Interviewer: This site mixes nonpolar patches, charges of both signs and exposed loop backbone. How does a small binder cover the greasy parts without stranding a charge? The target is a Rho termination factor-like N-terminal domain-containing protein, or possibly one domain of it.

Target: MPARENLPSTIARSPQKAQDTYAETLDSAIAQYGDGERAHRTALASLKHSFEKVGDHWEPKEQRGPSDEQAERGAADTALPTAGGVDANASKQHLLEVAKRLDVRGRSRMTKDELVEAIGKANDAESRRTLKAEREE

Starting minibinder: SRERIILQVIKQVRMDYWELNGFNLSDKDYKRITRIALKKLKKKGIDAASAEVYRMIKKYAKNQ

Co-folded model of the target and the binder:
Amino acid sequence: MPARENLPSTIARSPQKAQDTYAETLDSAIAQYGDGERAHRTALASLKHSFEKVGDHWEPKEQRGPSDEQAERGAADTALPTAGGVDANASKQHLLEVAKRLDVRGRSRMTKDELVEAIGKANDAESRRTLKAEREE
Amino acid sequence: SRERIILQVIKQVRMDYWELNGFNLSDKDYKRITRIALKKLKKKGIDAASAEVYRMIKKYAKNQ
């Protein structure tokens, strides 16, 4: 079954370009690697190259780039730099704008690292709430 | 070891699925999936175990 016909819920709420990026990469990766962890991780990495999570959906990030190419951290493979879908490499100004849209309290007094963490928590909470509401309808 | 690798894969798939869907697998289902994946790893190797992990998580997400 094509990935486009069974998109993850946050991606289904996203612009067509985000949906296409994820679905086309996943279909190609399944054809190359089989349907397993490698294929799905590849599709998610492709999405995160161009998109960031804002609340319960994905939007184009400020700058396309190597969020999956953190030099020292990527080598350690502990850099889940987009845990919660946040672009940790975005400018502080951009992170403040995202935090404002998510109603993150105290955002003006936060460091960049604090913003990344707070946005990630807000994204997770919003995604979980939206999915639960959709299933209870 | 391959067991440590598949345990990390299960953890990663759970987190990735949560990020993509907002669904967090219960601890009960996580333990069940882990047990099944380790059996599959021993019998058919890591690629088969990884595929089984994704299949099970998708199934449990639909049954919630």

Designer: It has to replace the water it displaces with suitable partners. All the structures and outcomes here are computed, not measured. In the starting model, binder helix 1 supplies most contacts, and helix 3 rests against the target around E37.

Interviewer: Each step changes the best design so far and is compared with it. Could K62Y cost the binder some of its predicted grip?

Designer: Yes, the modelled grip loosens. K62, in helix 3, only grazes the target's N6 and R135. Tyrosine trades a flexible charge for a ring, and the variant has no reliable placement. Such marginal contacts don't explain the loss.

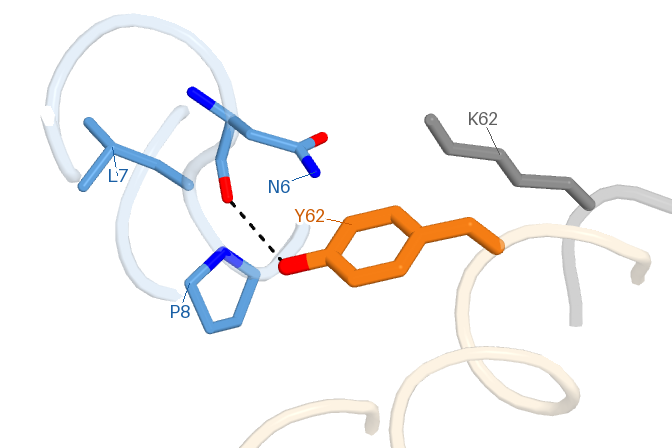
K62Y beside target N6, L7 and P8, with the old side chain gray, the new one orange and target residues blue. Here and below, any dashes link polar atoms that lie close in one sampled model; the discussion ignores those that don't recur across predictions.

Interviewer: Does D16N+E19D+N21H improve predicted binding?

Designer: No, it is a large regression. All three sit in helix 1. D16 lies against the target's L44, E19 forms a salt bridge with its K48, and N21 hydrogen-bonds to its S9. No dependable complex emerges, and the blame can't be divided.

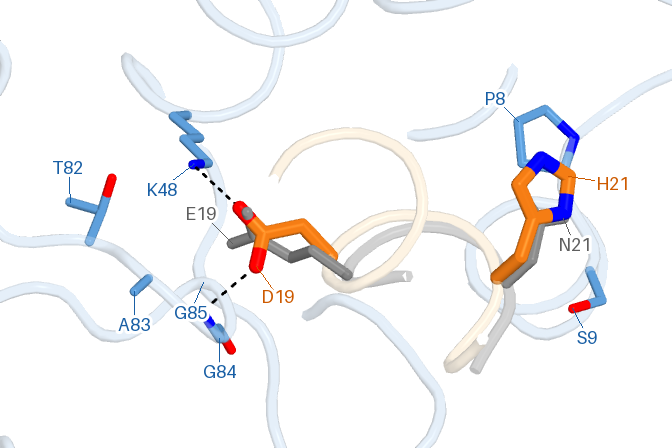
E19D and N21H near target P8, S9, K48 and G85.

Interviewer: Would M15E+E19D+N21H hurt the modelled grip?

Designer: Yes, severely. M15, in helix 1, has no steady contact to lose, yet the docking again becomes uncertain. That casts suspicion on the shared changes, E19D and N21H, without separating them.

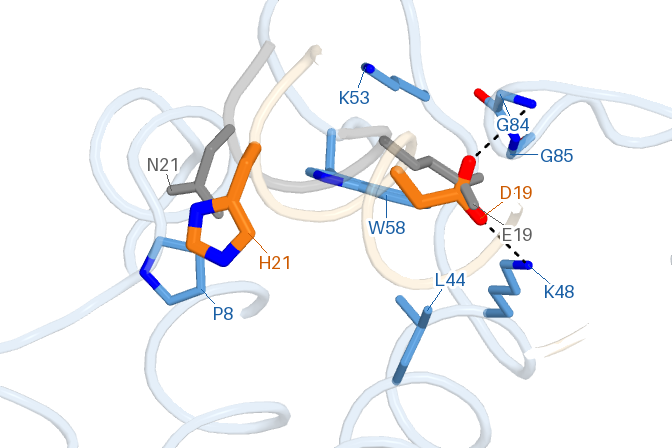
E19D and N21H near target P8, K48, W58 and G85.

Interviewer: How does N21H alone change predicted affinity?

Designer: It probably lowers it. N21 rests on the target's P8, and its amide hydrogen-bonds to the backbone of S9. Histidine's bulkier ring may not reproduce that bond, though the pose is too uncertain to tell.

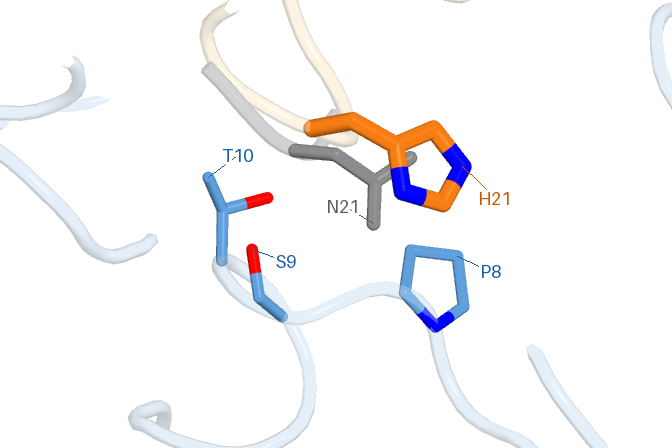
N21H beside target P8, S9 and T10.

Interviewer: Would D16I+S50H+Y54K be preferred for engaging the target?

Designer: No, the starting design is predicted to bind better. In helix 3, S50 skims the target's E37, while Y54 lies across its G36, E37 and H40. Lysine gives up that flat ring, which may matter, but the other changes confound this and no convincing pose remains.

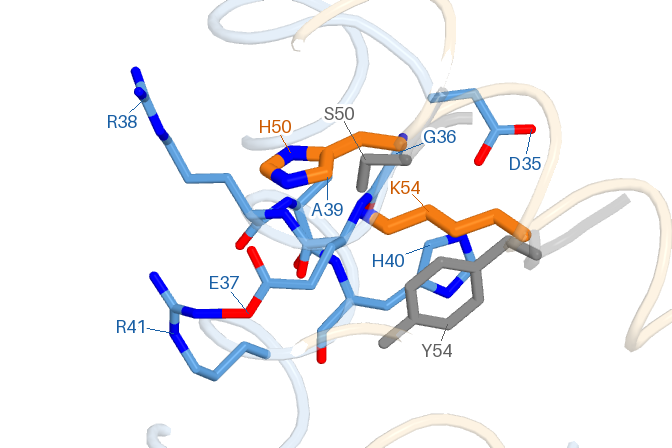
Y54K and S50H, overlaid on the earlier design's pose, near target G36, E37 and H40.

Interviewer: Describe the predicted consequence of W18Y+N21H+Y30F.

Designer: Improvement. In helix 1, Y18 still packs on the target's D124, now hydrogen-bonding to its backbone. H21 keeps the contact with target P8 and its own backbone bond to S9, but loses the side-chain bond. F30, in helix 2, makes no steady contact, just as Y30 made none. Binder E19 and N24 gain hydrogen bonds to target T10 and D124 respectively, while helix 1 loses its contacts with target E37 and its backbone bond to K53. No single change earns the credit, and all three carry forward.

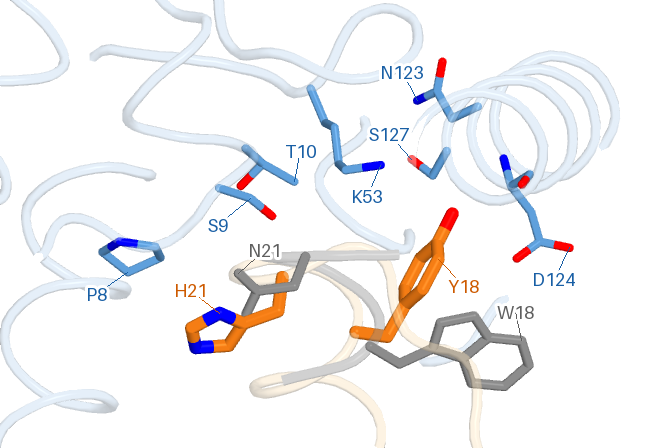
W18Y and N21H near target P8, S9, K53 and D124.

Interviewer: Could D16N loosen this design's predicted grip?

Designer: Yes, sharply. The neutral amide packs on the target's L44 just as the acid does, and binder V13 and Y54 even gain contacts with target E37 and H40 respectively. The contacts offer no explanation.

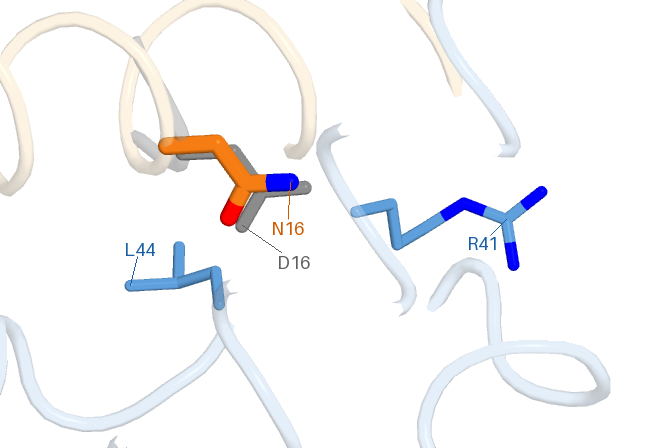
D16N beside target R41 and L44.

Interviewer: Is Y54W an improvement in modelled binding?

Designer: Yes, and it carries forward. Tyrosine here covers the target's E37 and H40, and tryptophan extends to G36. Glycine leaves backbone exposed, which plausibly suits a broader ring. Binder V13 also meets target E37, although binder D16 now sits close to that same negative charge.

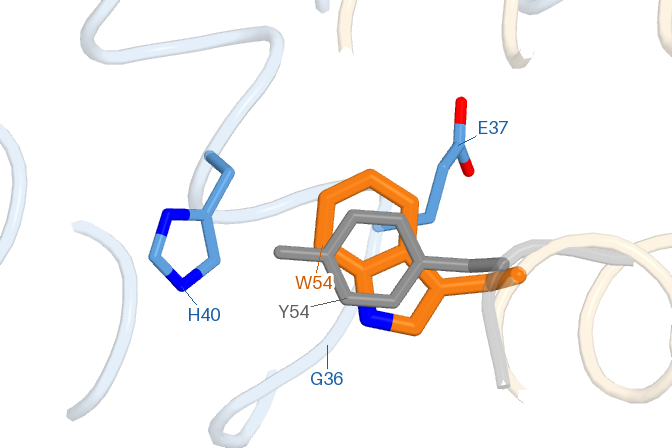
Y54W beside target G36, E37 and H40.

Interviewer: Would E19W hurt the predicted grip?

Designer: Yes, badly. E19 pairs with the target's K48, hydrogen-bonds to its T82 and the backbone of G84 and G85, and packs on its L44 and W58. Tryptophan can't replace a carboxylate's bonds and may crowd the loop. The binder finds no trustworthy position.

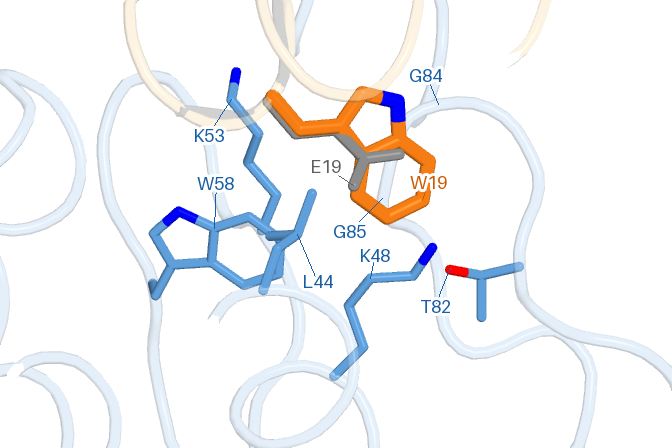
E19W among target K48, W58, T82, G84 and G85.

Interviewer: What does L20K do to predicted affinity?

Designer: It probably lowers it greatly. L20, in helix 1, nestles among the target's P8, I11, Y22 and L44, while its backbone bonds to target S9 and T10. Burying a charge in that largely nonpolar pocket is presumably costly, and the pose becomes unreliable.

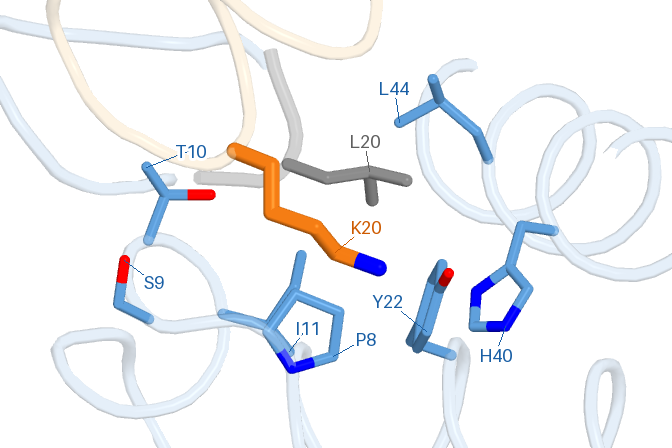
L20K, overlaid on the earlier design's pose, among target P8, I11, Y22 and L44.

Interviewer: Would L20E+F23D+W54Y be preferred?

Designer: No, the best design so far is predicted to bind far better. One acid replaces the pocket leucine, another replaces a loop phenylalanine that brushes the target's L131, and the ring at 54 shrinks. Any could contribute, and there is no credible complex to inspect.

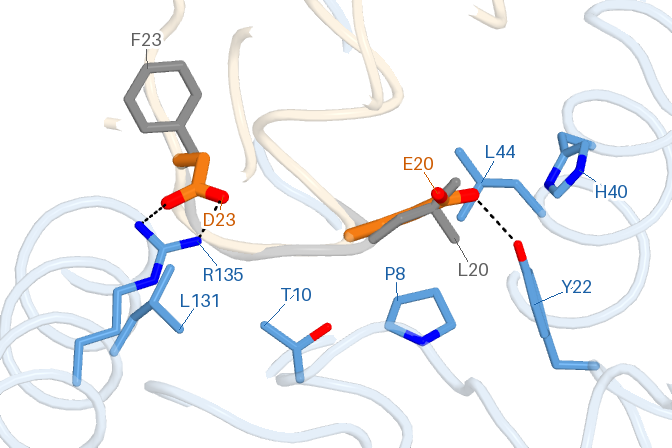
L20E and F23D near target P8, Y22, L44 and L131.

Interviewer: What is predicted for E19T?

Designer: Decline. Threonine still touches the target's W58 and G84, and its backbone bonds to target K53. But it is short and neutral, and the K48 salt bridge and hydrogen bonds to the target's glycine loop disappear, which likely accounts for the loss.

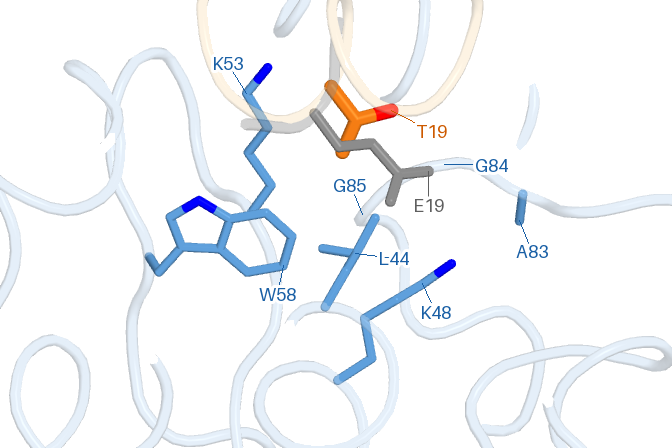
E19T near target K48, K53, W58 and G84.

Interviewer: Could Y18H+E19F+W54Y cost some predicted grip?

Designer: Yes, a great deal. Y18 hydrogen-bonds to the target's K53 and the backbone of D124, a span histidine may not manage. Phenylalanine removes the charge at 19, and tyrosine narrows the ring at 54. The placement is doubtful and no cause is isolated.

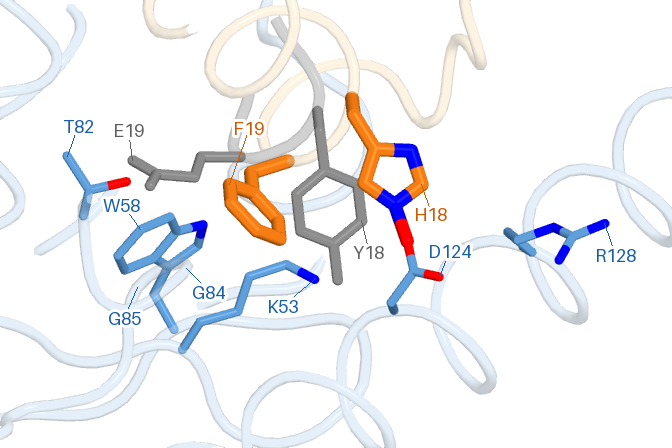
E19F and Y18H near target K53, W58, G85 and D124.

Interviewer: Does D16N improve predicted binding now that W54 is present?

Designer: Yes, and it carries forward. Asparagine keeps the packing on target L44 and removes the like-charge pairing with target E37, while binder E19 gains packing on target G85. That pairing appears with W54, so relieving it may be why the change helps here. Its earlier large loss remains unexplained.

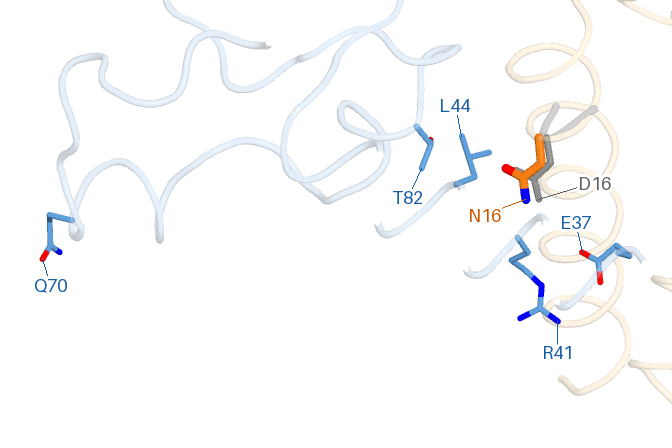
D16N near target E37, R41 and L44.

Interviewer: Would F23L hurt the modelled grip?

Designer: Yes, considerably. F23 barely reaches the target's L131 and R135, and leucine actually packs on L131. Elsewhere, though, binder Y18 loses its bond to target K53, and E19 loses its contact with target W58 and its bond to G85. The ring may help position the end of helix 1.

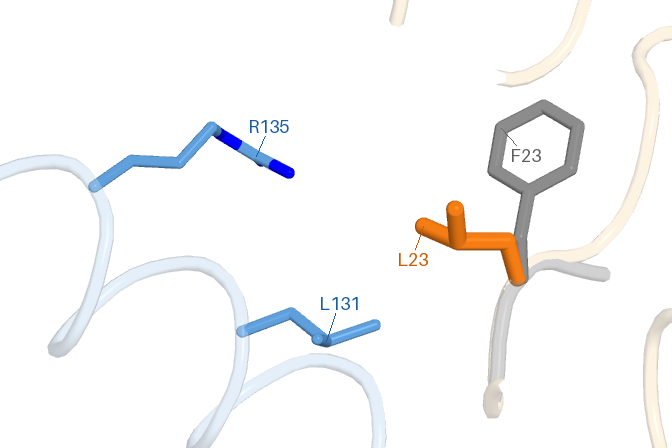
F23L beside target L131 and R135.

Interviewer: How does L20R+G22D+A51N change predicted affinity?

Designer: It probably lowers it a lot. Binder R20 hydrogen-bonds to the target's Y22 but loses the packing on I11. Binder D22, replacing a loop glycine that makes little contact, bridges to target R13 and bonds to S9 and S127, yet sits near the negative E134. N51, in helix 3, stays peripheral. The binder shifts, and its Y18 and H21 lose their bonds to target K53 and S9. New polar contacts apparently don't repay the disturbed fit.

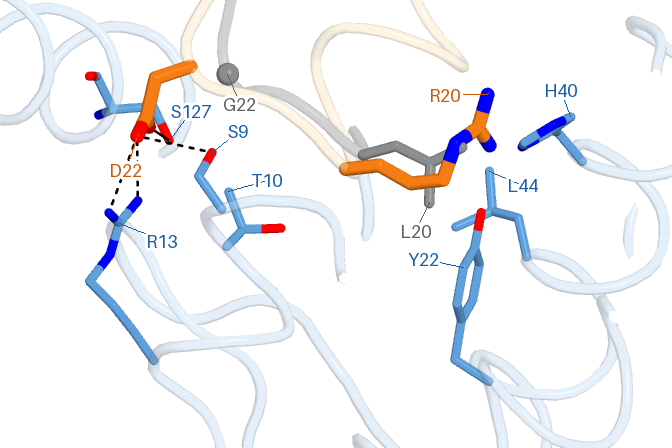
L20R and G22D near target S9, R13, Y22, L44 and S127.

Interviewer: Would E19D alone be preferred?

Designer: No, glutamate is predicted to bind far better. Aspartate keeps the salt bridge to target K48 but, being one carbon shorter, loses touch with target G85. Binder Y18 also loses its bond to target K53. Reach seems to matter as well as charge in this setting.

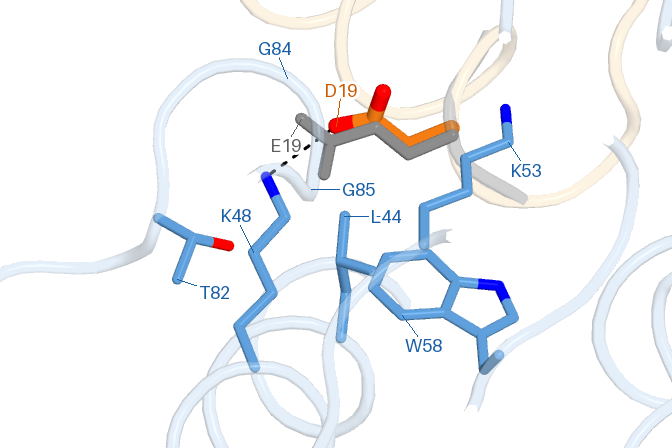
E19D among target K48, W58, G84 and G85.

Interviewer: A verdict on the predicted effect of I6A+M15E+E19D?

Designer: Negligible, so the changes aren't kept. Position 6, in helix 1, makes no steady contact either way, and E15 loses methionine's faint touch on target T82 and G84. D19 again misses target G85, while binder Y18 swaps its bond to target K53 for one to D124. The added changes seem to offset E19D, though the contacts don't clearly show how.

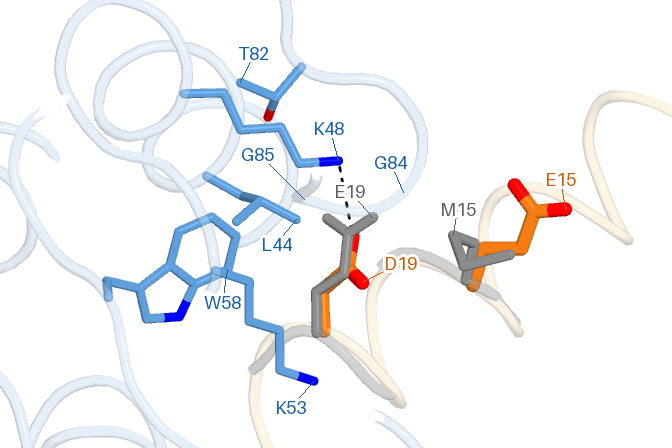
E19D and M15E near target K48, T82, G84 and G85.

Interviewer: Could M15E+E19D+N24K cost any predicted grip?

Designer: No, it stays about the same, and the best design so far stands. In the loop, K24 turns asparagine's hydrogen bond with target D124 into a salt bridge. D19 keeps target K48 but leaves G84 and G85. M15E appears in both variants that tolerate E19D, so it may compensate, but it is never tried without a third change.

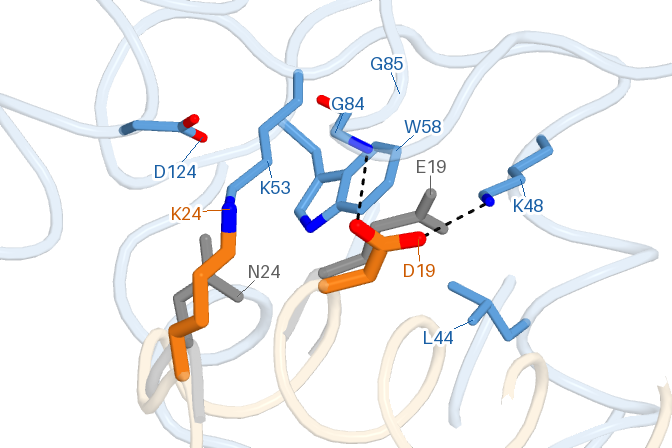
E19D and N24K near target K48, W58 and D124.

Interviewer: Which design comes out best overall?

Designer: The one carrying D16N+W18Y+N21H+Y30F+Y54W. It is predicted to bind far better than the start, with a confidently modelled interface.

Final design: SRERIILQVIKQVRMNYYELHGFNLSDKDFKRITRIALKKLKKKGIDAASAEVWRMIKKYAKNQ

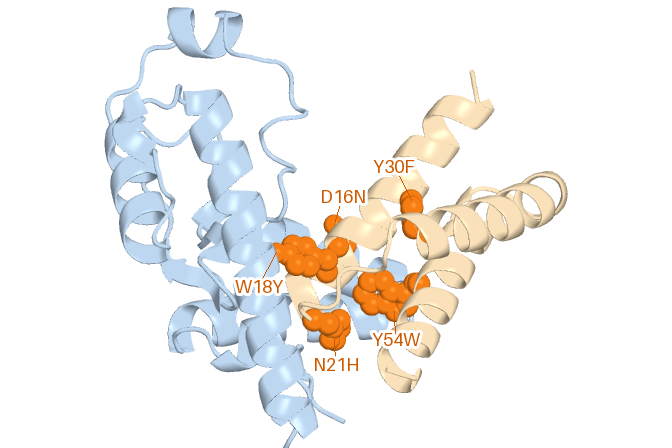
The whole final complex, with the target pale blue, the binder pale orange and side chains that differ from the start as orange spheres.

Interviewer: So what does this target want from a binder?

Designer: The predictions favor an interface centered on the end of helix 1. They favor leucine at binder position 20, in the pocket of target P8, I11, Y22 and L44, and glutamate at 19, long enough to reach both target K48 and the G85 backbone. Tryptophan suits 54, over target E37 and H40, and with it present, neutral asparagine suits 16. Tyrosine at 18 and histidine at 21 are supported only together with F30, while N24 adds a hydrogen bond to target D124.

They disfavor a charge at 20, aromatic or short neutral residues at 19, aspartate there on its own, and replacing F23 with leucine despite the ring's light contact. Since D16N reverses its effect between designs, each change needs judging in the design that will carry it.